Tuning a nanobody against a calmodulin-binding protein from Spongiactinospora

The target, a Spongiactinospora calmodulin-binding protein or possibly one domain of it: MRRIAGRAGAALAAVVLAGTLAPPAQAEVKAYFEFEYPPNAGKWVIKLVEPAKIQHARDLLSGATNADPHVKGWIVKVRAPHNDKWSWHYDPHSITFIARGSRSCDAPPAEVERRLAEVGDTFLPGRIWCPRRSRILREVR

The starting nanobody: DVQLVESGGGLVQPGGSLRLSCAASESPIIDDIMAWYRQGPGEQRELVAVIDSKGSTDYADSVKGRFTISRDNAKNMVYLLMSNLRPEDTAVYYCNRFGENPWGQGTQVTVSS

The site consists mostly of target loops. The stretch from W74 to P81 offers hydrophobic side chains and exposed backbone, with R127 nearby. H89 and D91 lead into the helical P92 and H93, while E28, V49, E50 and the strand residue K47 form another part of the site. The nanobody meets the first stretch mainly with CDR2, sets framework Y37 against target D91, and reaches target K47 and V49 with CDR3. Numbering is sequential along each chain, without an antibody scheme.

All structures and outcomes here come from computational prediction, and none has been measured. Each step mutates the current lead, the best design so far, and is compared with it.

The first step is D58G in CDR2. The aspartate rests against target K77, hydrogen bonds to its backbone and forms a salt bridge with target R127. The mutation is predicted to be very harmful. The variant cannot be placed reliably, plausibly because glycine has no side chain to make those links.

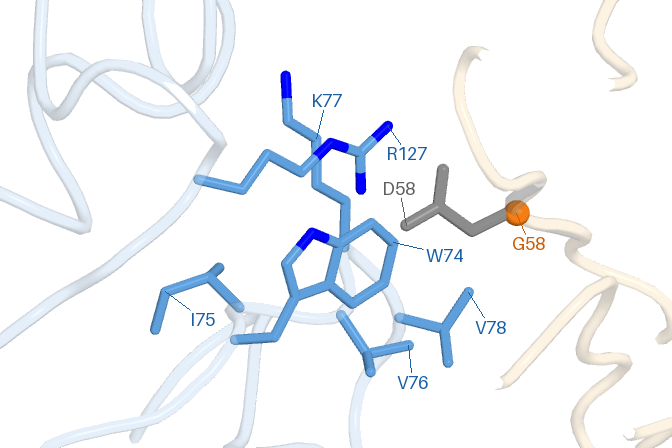
D58G overlaid on the earlier pose near target K77 and R127, with the old side chain gray, the new residue orange and the target blue. Each close-up shows one of several predicted models, with close polar atoms joined by dashes; a bond that most other predictions lack is treated as absent in the text.

N101V replaces a CDR3 asparagine that hydrogen bonds to the backbone of target V49. It ranks far worse, and its binding geometry is uncertain. The missing amide need not be the cause, since valine also branches close to the backbone and may fit this loop poorly.

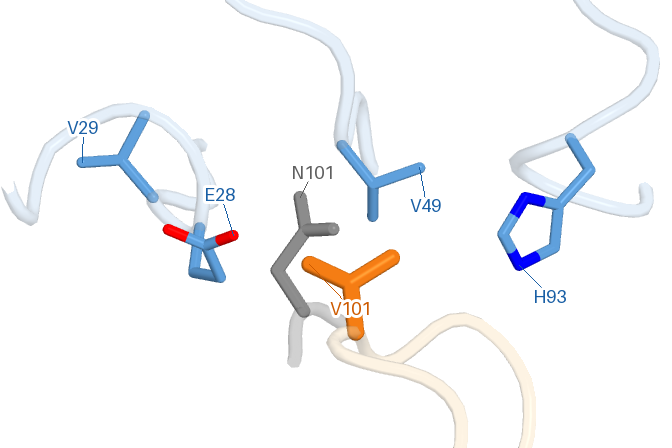
N101V beside target E28, V49 and H93.

R97K/G99K changes two CDR3 residues: the arginine grazes target K47, and the glycine grazes target V49 and H93. The pair is predicted to impair binding. No dependable pose emerges, and the two effects cannot be separated.

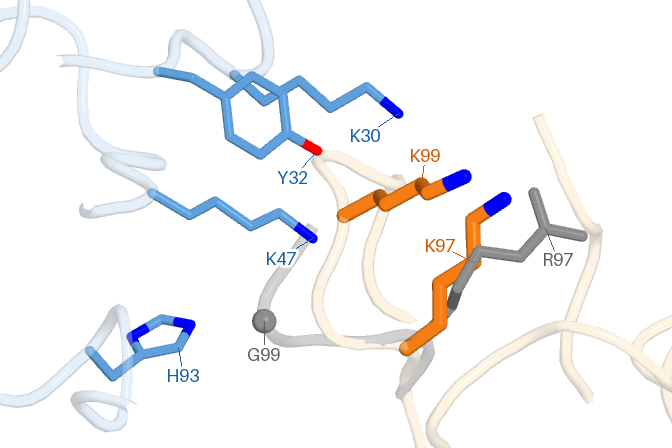
R97K/G99K overlaid on the earlier pose near target K30, K47 and H93.

D52G/D58Y removes two CDR2 aspartates, one skimming target V78 and R79, the other holding target K77 and R127. The variant ranks far worse and has no trustworthy pose. Given the first step, losing binder D58 could be explanation enough.

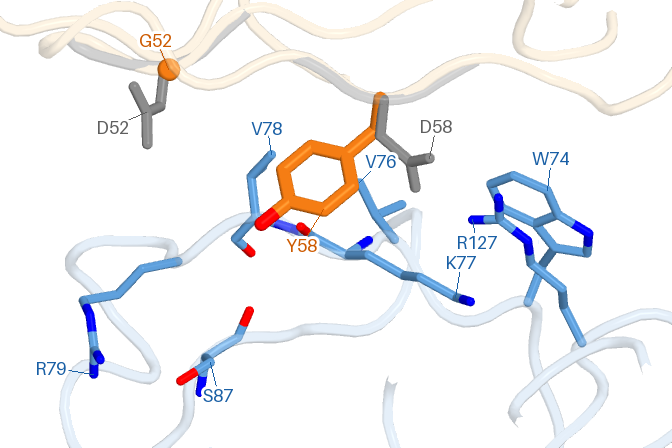
D52G/D58Y overlaid on the earlier pose near target K77, V78, R79 and R127.

D52F alone puts an aromatic ring where the aspartate skims target V78 and R79. It is predicted to impair binding severely, and the complex becomes uncertain. Such faint original contacts do not explain so large a loss.

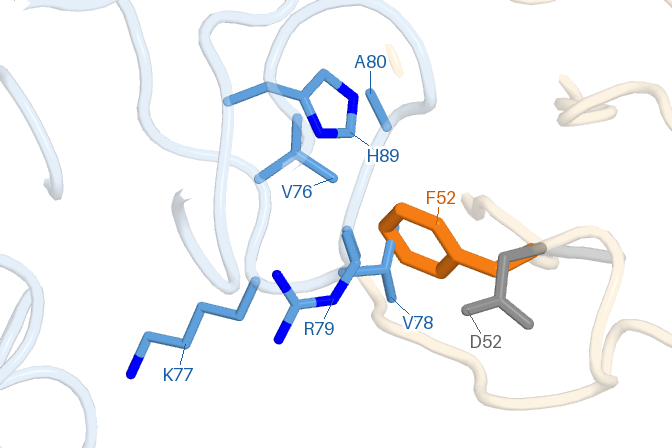
D52F overlaid on the earlier pose near target V78 and R79.

F98T shrinks a CDR3 residue that lies against target K47, A80, H82 and H89 and bonds to K47 through its backbone. It is predicted to be helpful and becomes the current lead. Threonine keeps the backbone bond but gives up the packing, while binder N96 gains a hydrogen bond to target H93. Perhaps removing the ring lets the loop settle more comfortably.

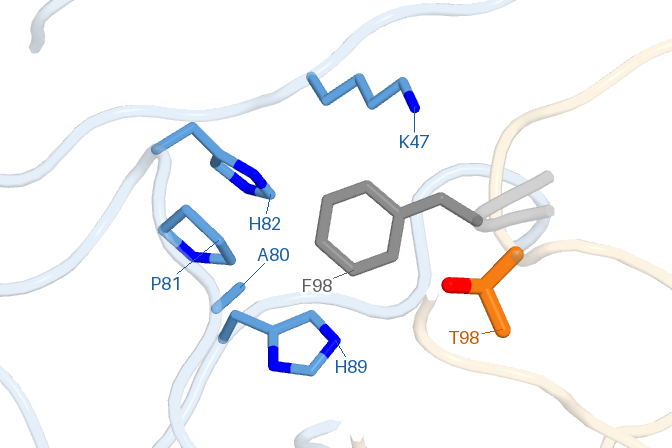
F98T among target K47, A80, H82 and H89.

S56T adds a methyl group to a CDR2 serine that just reaches target V78. It is predicted to be harmless, with no real gain, and is not kept. Threonine does sit against V78, but that contact alone seems to count for little.

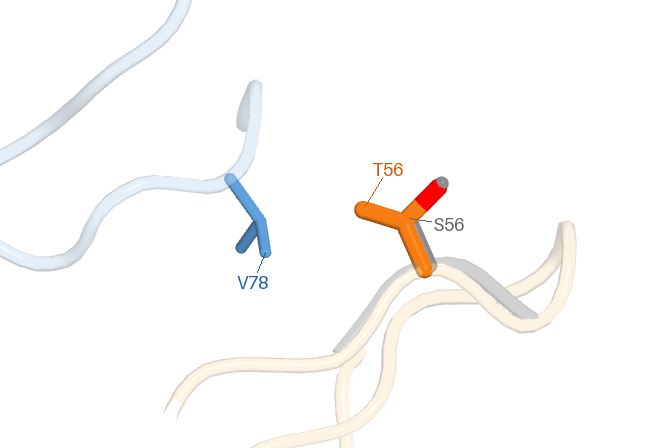
S56T next to target V78.

S56V/P102R changes the same serine and a CDR3 proline with no lasting target contact. The pair ranks better, and both mutations are carried forward. Valine packs against target V78, and arginine brushes target E28. Binder N101 gains packing with target V49, while binder T98 loses its bond to target K47. Either the hydrophobic match or the positive charge near E28 could help, but neither is tested alone.

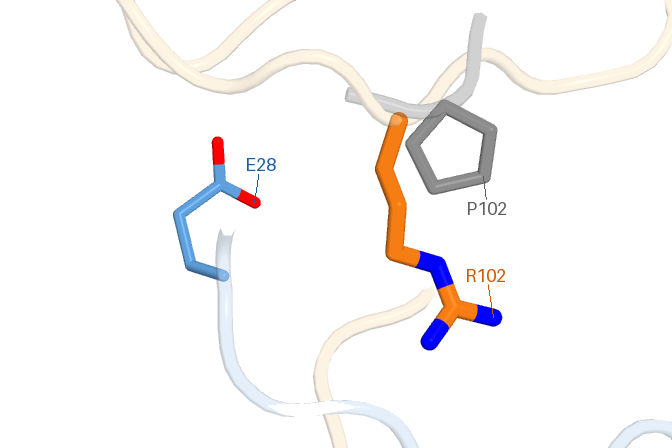
P102R next to target E28.

D58E/G99N lengthens the acid that holds target K77 and R127, and replaces the glycine lightly touching target K47, V49, P92 and H93. It is predicted to be very harmful, leaving no reliable pose. Glutamate preserves the charge, so reach may matter at binder position 58, although G99N could also be responsible.

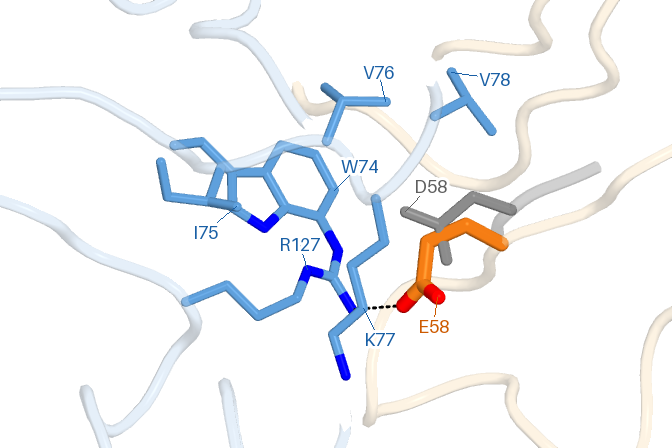
D58E near target K77 and R127.

T57Q/N101T alters a CDR2 threonine that grazes target V78 and the asparagine that now hydrogen bonds to target E28 and V49. It ranks worse. Glutamine still only grazes V78, and the new threonine packs against V49 without either bond. Binder D61 also loses a salt bridge to target R127, which now has the like-charged binder K64 nearby. Threonine branches like valine, which casts suspicion on N101T without isolating it.

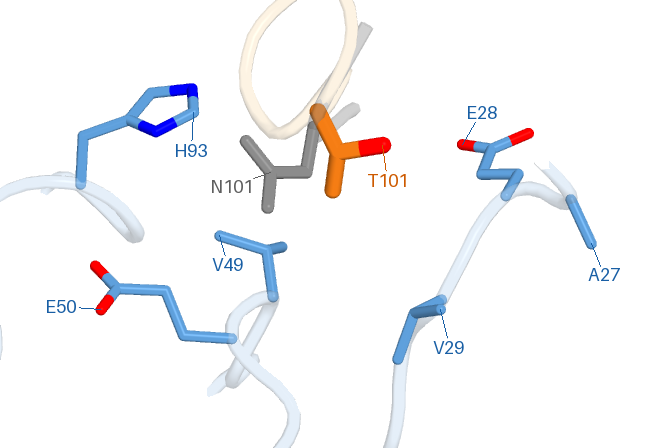
N101T near target E28, V49 and H93.

G99D places an acid at the glycine bordering target K47, V49, P92 and H93. It is predicted to impair binding greatly. Aspartate touches K47 without forming a salt bridge, binder T98 loses its packing with target P92, and binder K64 again approaches target R127. A carboxylate here probably sheds water for little return.

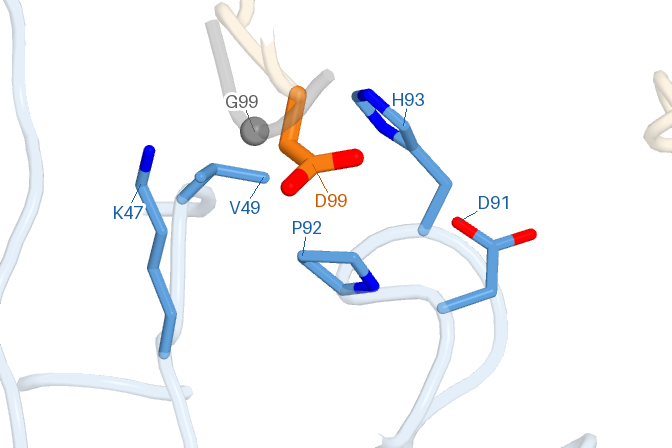
G99D among target K47, D91, P92 and H93.

G99Y puts a tyrosine at that same loosely contacting glycine. It is predicted to improve binding greatly and joins the current lead. Tyrosine lies against target H89, P92 and H93, hydrogen bonds to H89 and makes a backbone bond with H93. Binder T98 regains its bond to target K47. An aromatic ring with a polar tip appears to suit this histidine and proline surface, outweighing the contacts lost by binder V50, N96 and T98 with target V78, H93 and P92, respectively.

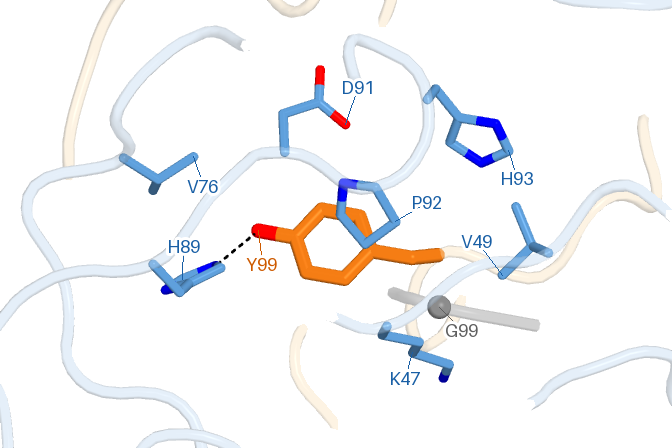
G99Y among target H89, P92 and H93.

D58T/E100Q neutralizes two binder acids. The aspartate holds target K77 and R127, while the glutamate sits against the like-charged target E28 and makes a backbone bond with target H93. The pair ranks far worse and cannot be placed with confidence. Any relief of repulsion is probably overwhelmed by the loss of D58, though E100Q is not tested separately.

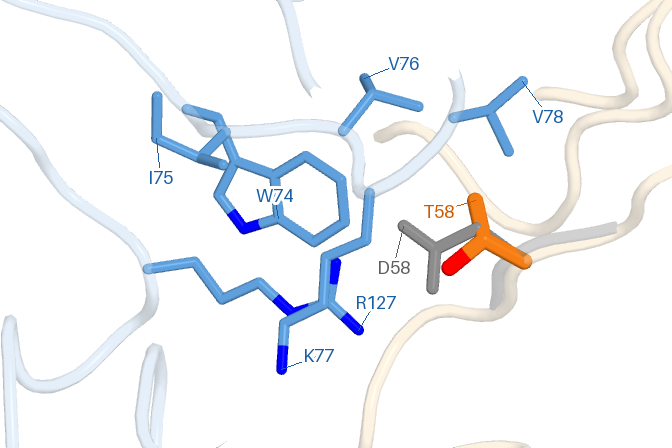
D58T overlaid on the earlier pose near target K77 and R127.

T98P replaces the threonine whose backbone bonds to target K47. It is predicted to be very harmful. That bond survives and binder V50 regains target V78, but binder Y99 loses both its packing and its backbone bond with target H93. Proline's rigid ring likely shifts the neighboring tyrosine.

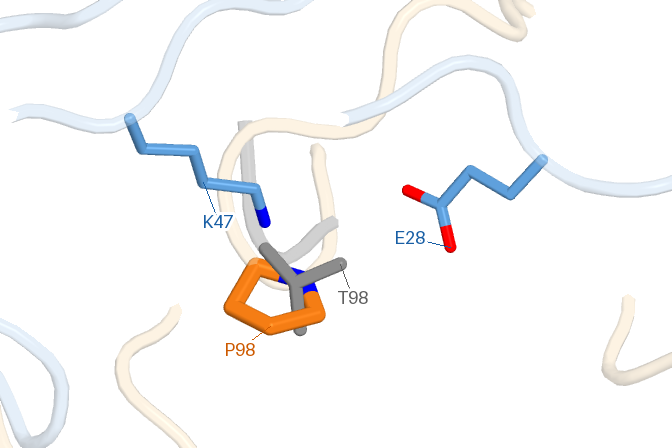
T98P near target E28 and K47.

T57L changes the threonine at the edge of target V78. It ranks about the same and is not adopted. Leucine makes equally faint contact, suggesting that this side chain contributes little to the interface.

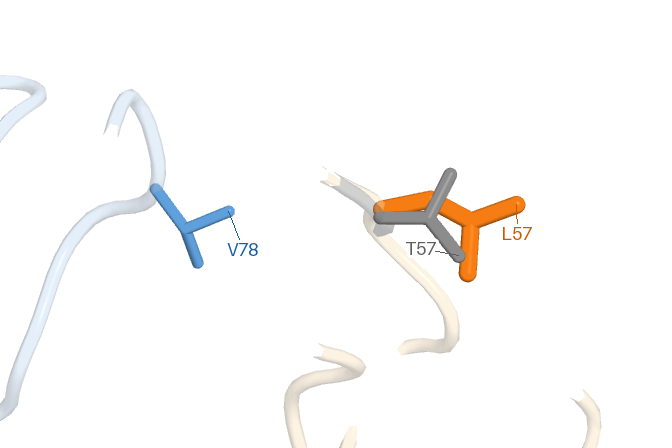
T57L next to target V78.

Y59M replaces a CDR2 tyrosine whose backbone bonds to target R127. It is predicted to be harmless, and the current lead stays as it is. Methionine keeps the bond, as expected for a contact that does not use the side chain.

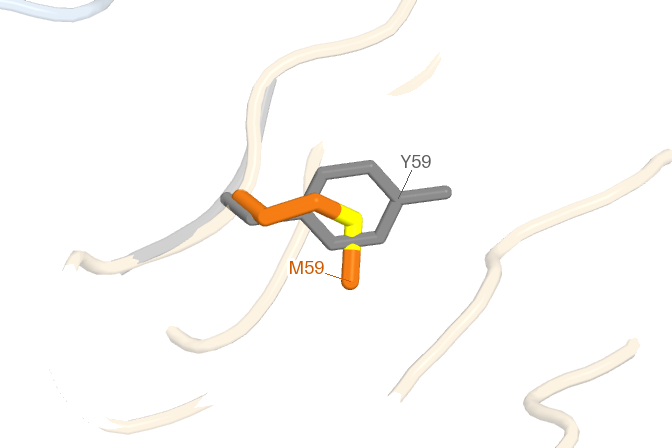
Y59M, with no target residue close enough to be drawn.

N101Q lengthens the asparagine that bonds to the backbone of target V49 and lies against target V49 and H93. It ranks about level and is not kept. Glutamine packs with target V49, E50 and H93, but the V49 bond disappears, as does the backbone bond from binder E100 to H93. The V49 bond thus seems dispensable, and avoiding the early branching of valine and threonine may matter more.

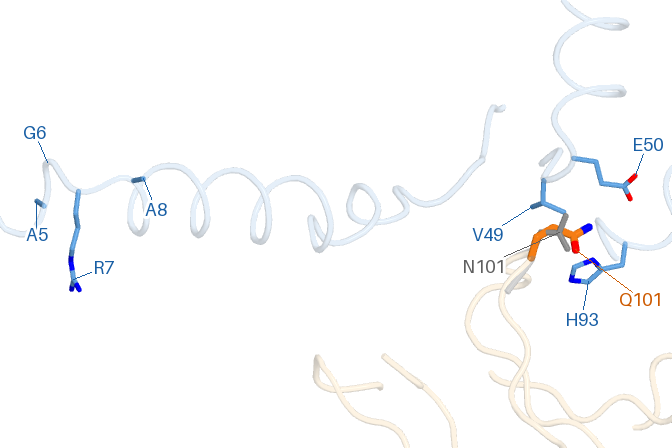
N101Q near target V49, E50 and H93.

V50I enlarges a CDR2 valine resting on target V76. It is predicted to be harmless but is not carried forward. Isoleucine keeps that contact, and binder Y99 adds packing with target D91. There appears to be room for the extra carbon but little reward.

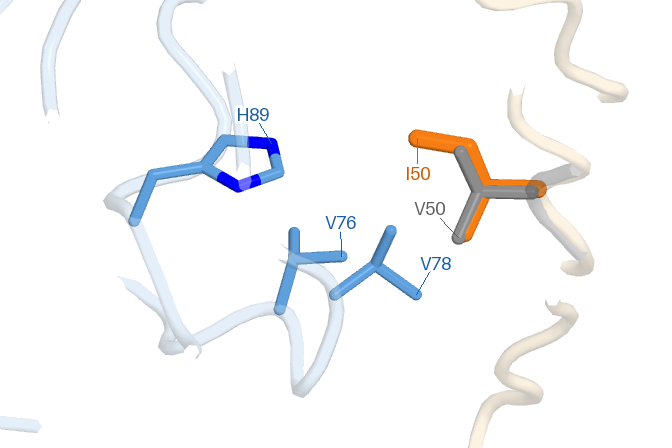
V50I near target V76, V78 and H89.

The best design overall carries S56V/F98T/G99Y/P102R. It ranks far better than the start and has a confidently predicted interface.

Its sequence: DVQLVESGGGLVQPGGSLRLSCAASESPIIDDIMAWYRQGPGEQRELVAVIDSKGVTDYADSVKGRFTISRDNAKNMVYLLMSNLRPEDTAVYYCNRTYENRWGQGTQVTVSS

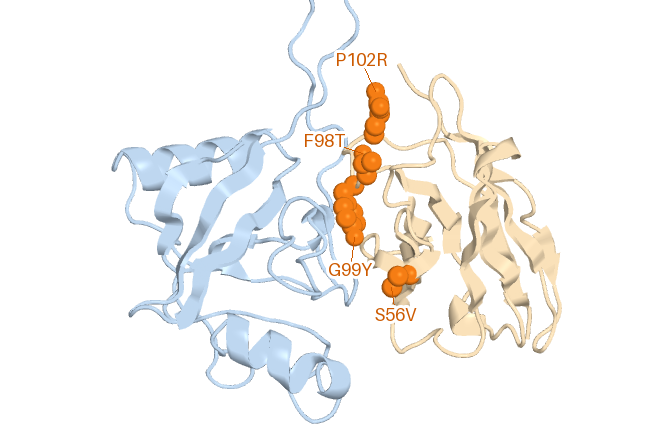
The whole final complex, with the target pale blue, the binder pale orange and the side chains changed by S56V/F98T/G99Y/P102R as orange spheres.

Against this target, the predictions favor a binder with two anchors. One is aspartate at position 58, meeting the backbone of target K77 and the charge of target R127. Every variant replacing it ranks far worse, although only glycine is tried alone. The other is tyrosine at position 99, covering target H89, P92 and H93. Around them, binder Y37, L47 and W103 supply framework contacts whose importance is untested.

The predictions also favor threonine over phenylalanine or proline at binder position 98, an amide side chain at 101, and valine at 56 together with arginine at 102. They tolerate leucine at 57, methionine at 59 and isoleucine at 50. They argue against phenylalanine at 52, aspartate at 99, and valine or possibly threonine at 101. Extra contacts do not reliably improve predicted binding, so a mutation is best judged first by whether both anchors stay in place.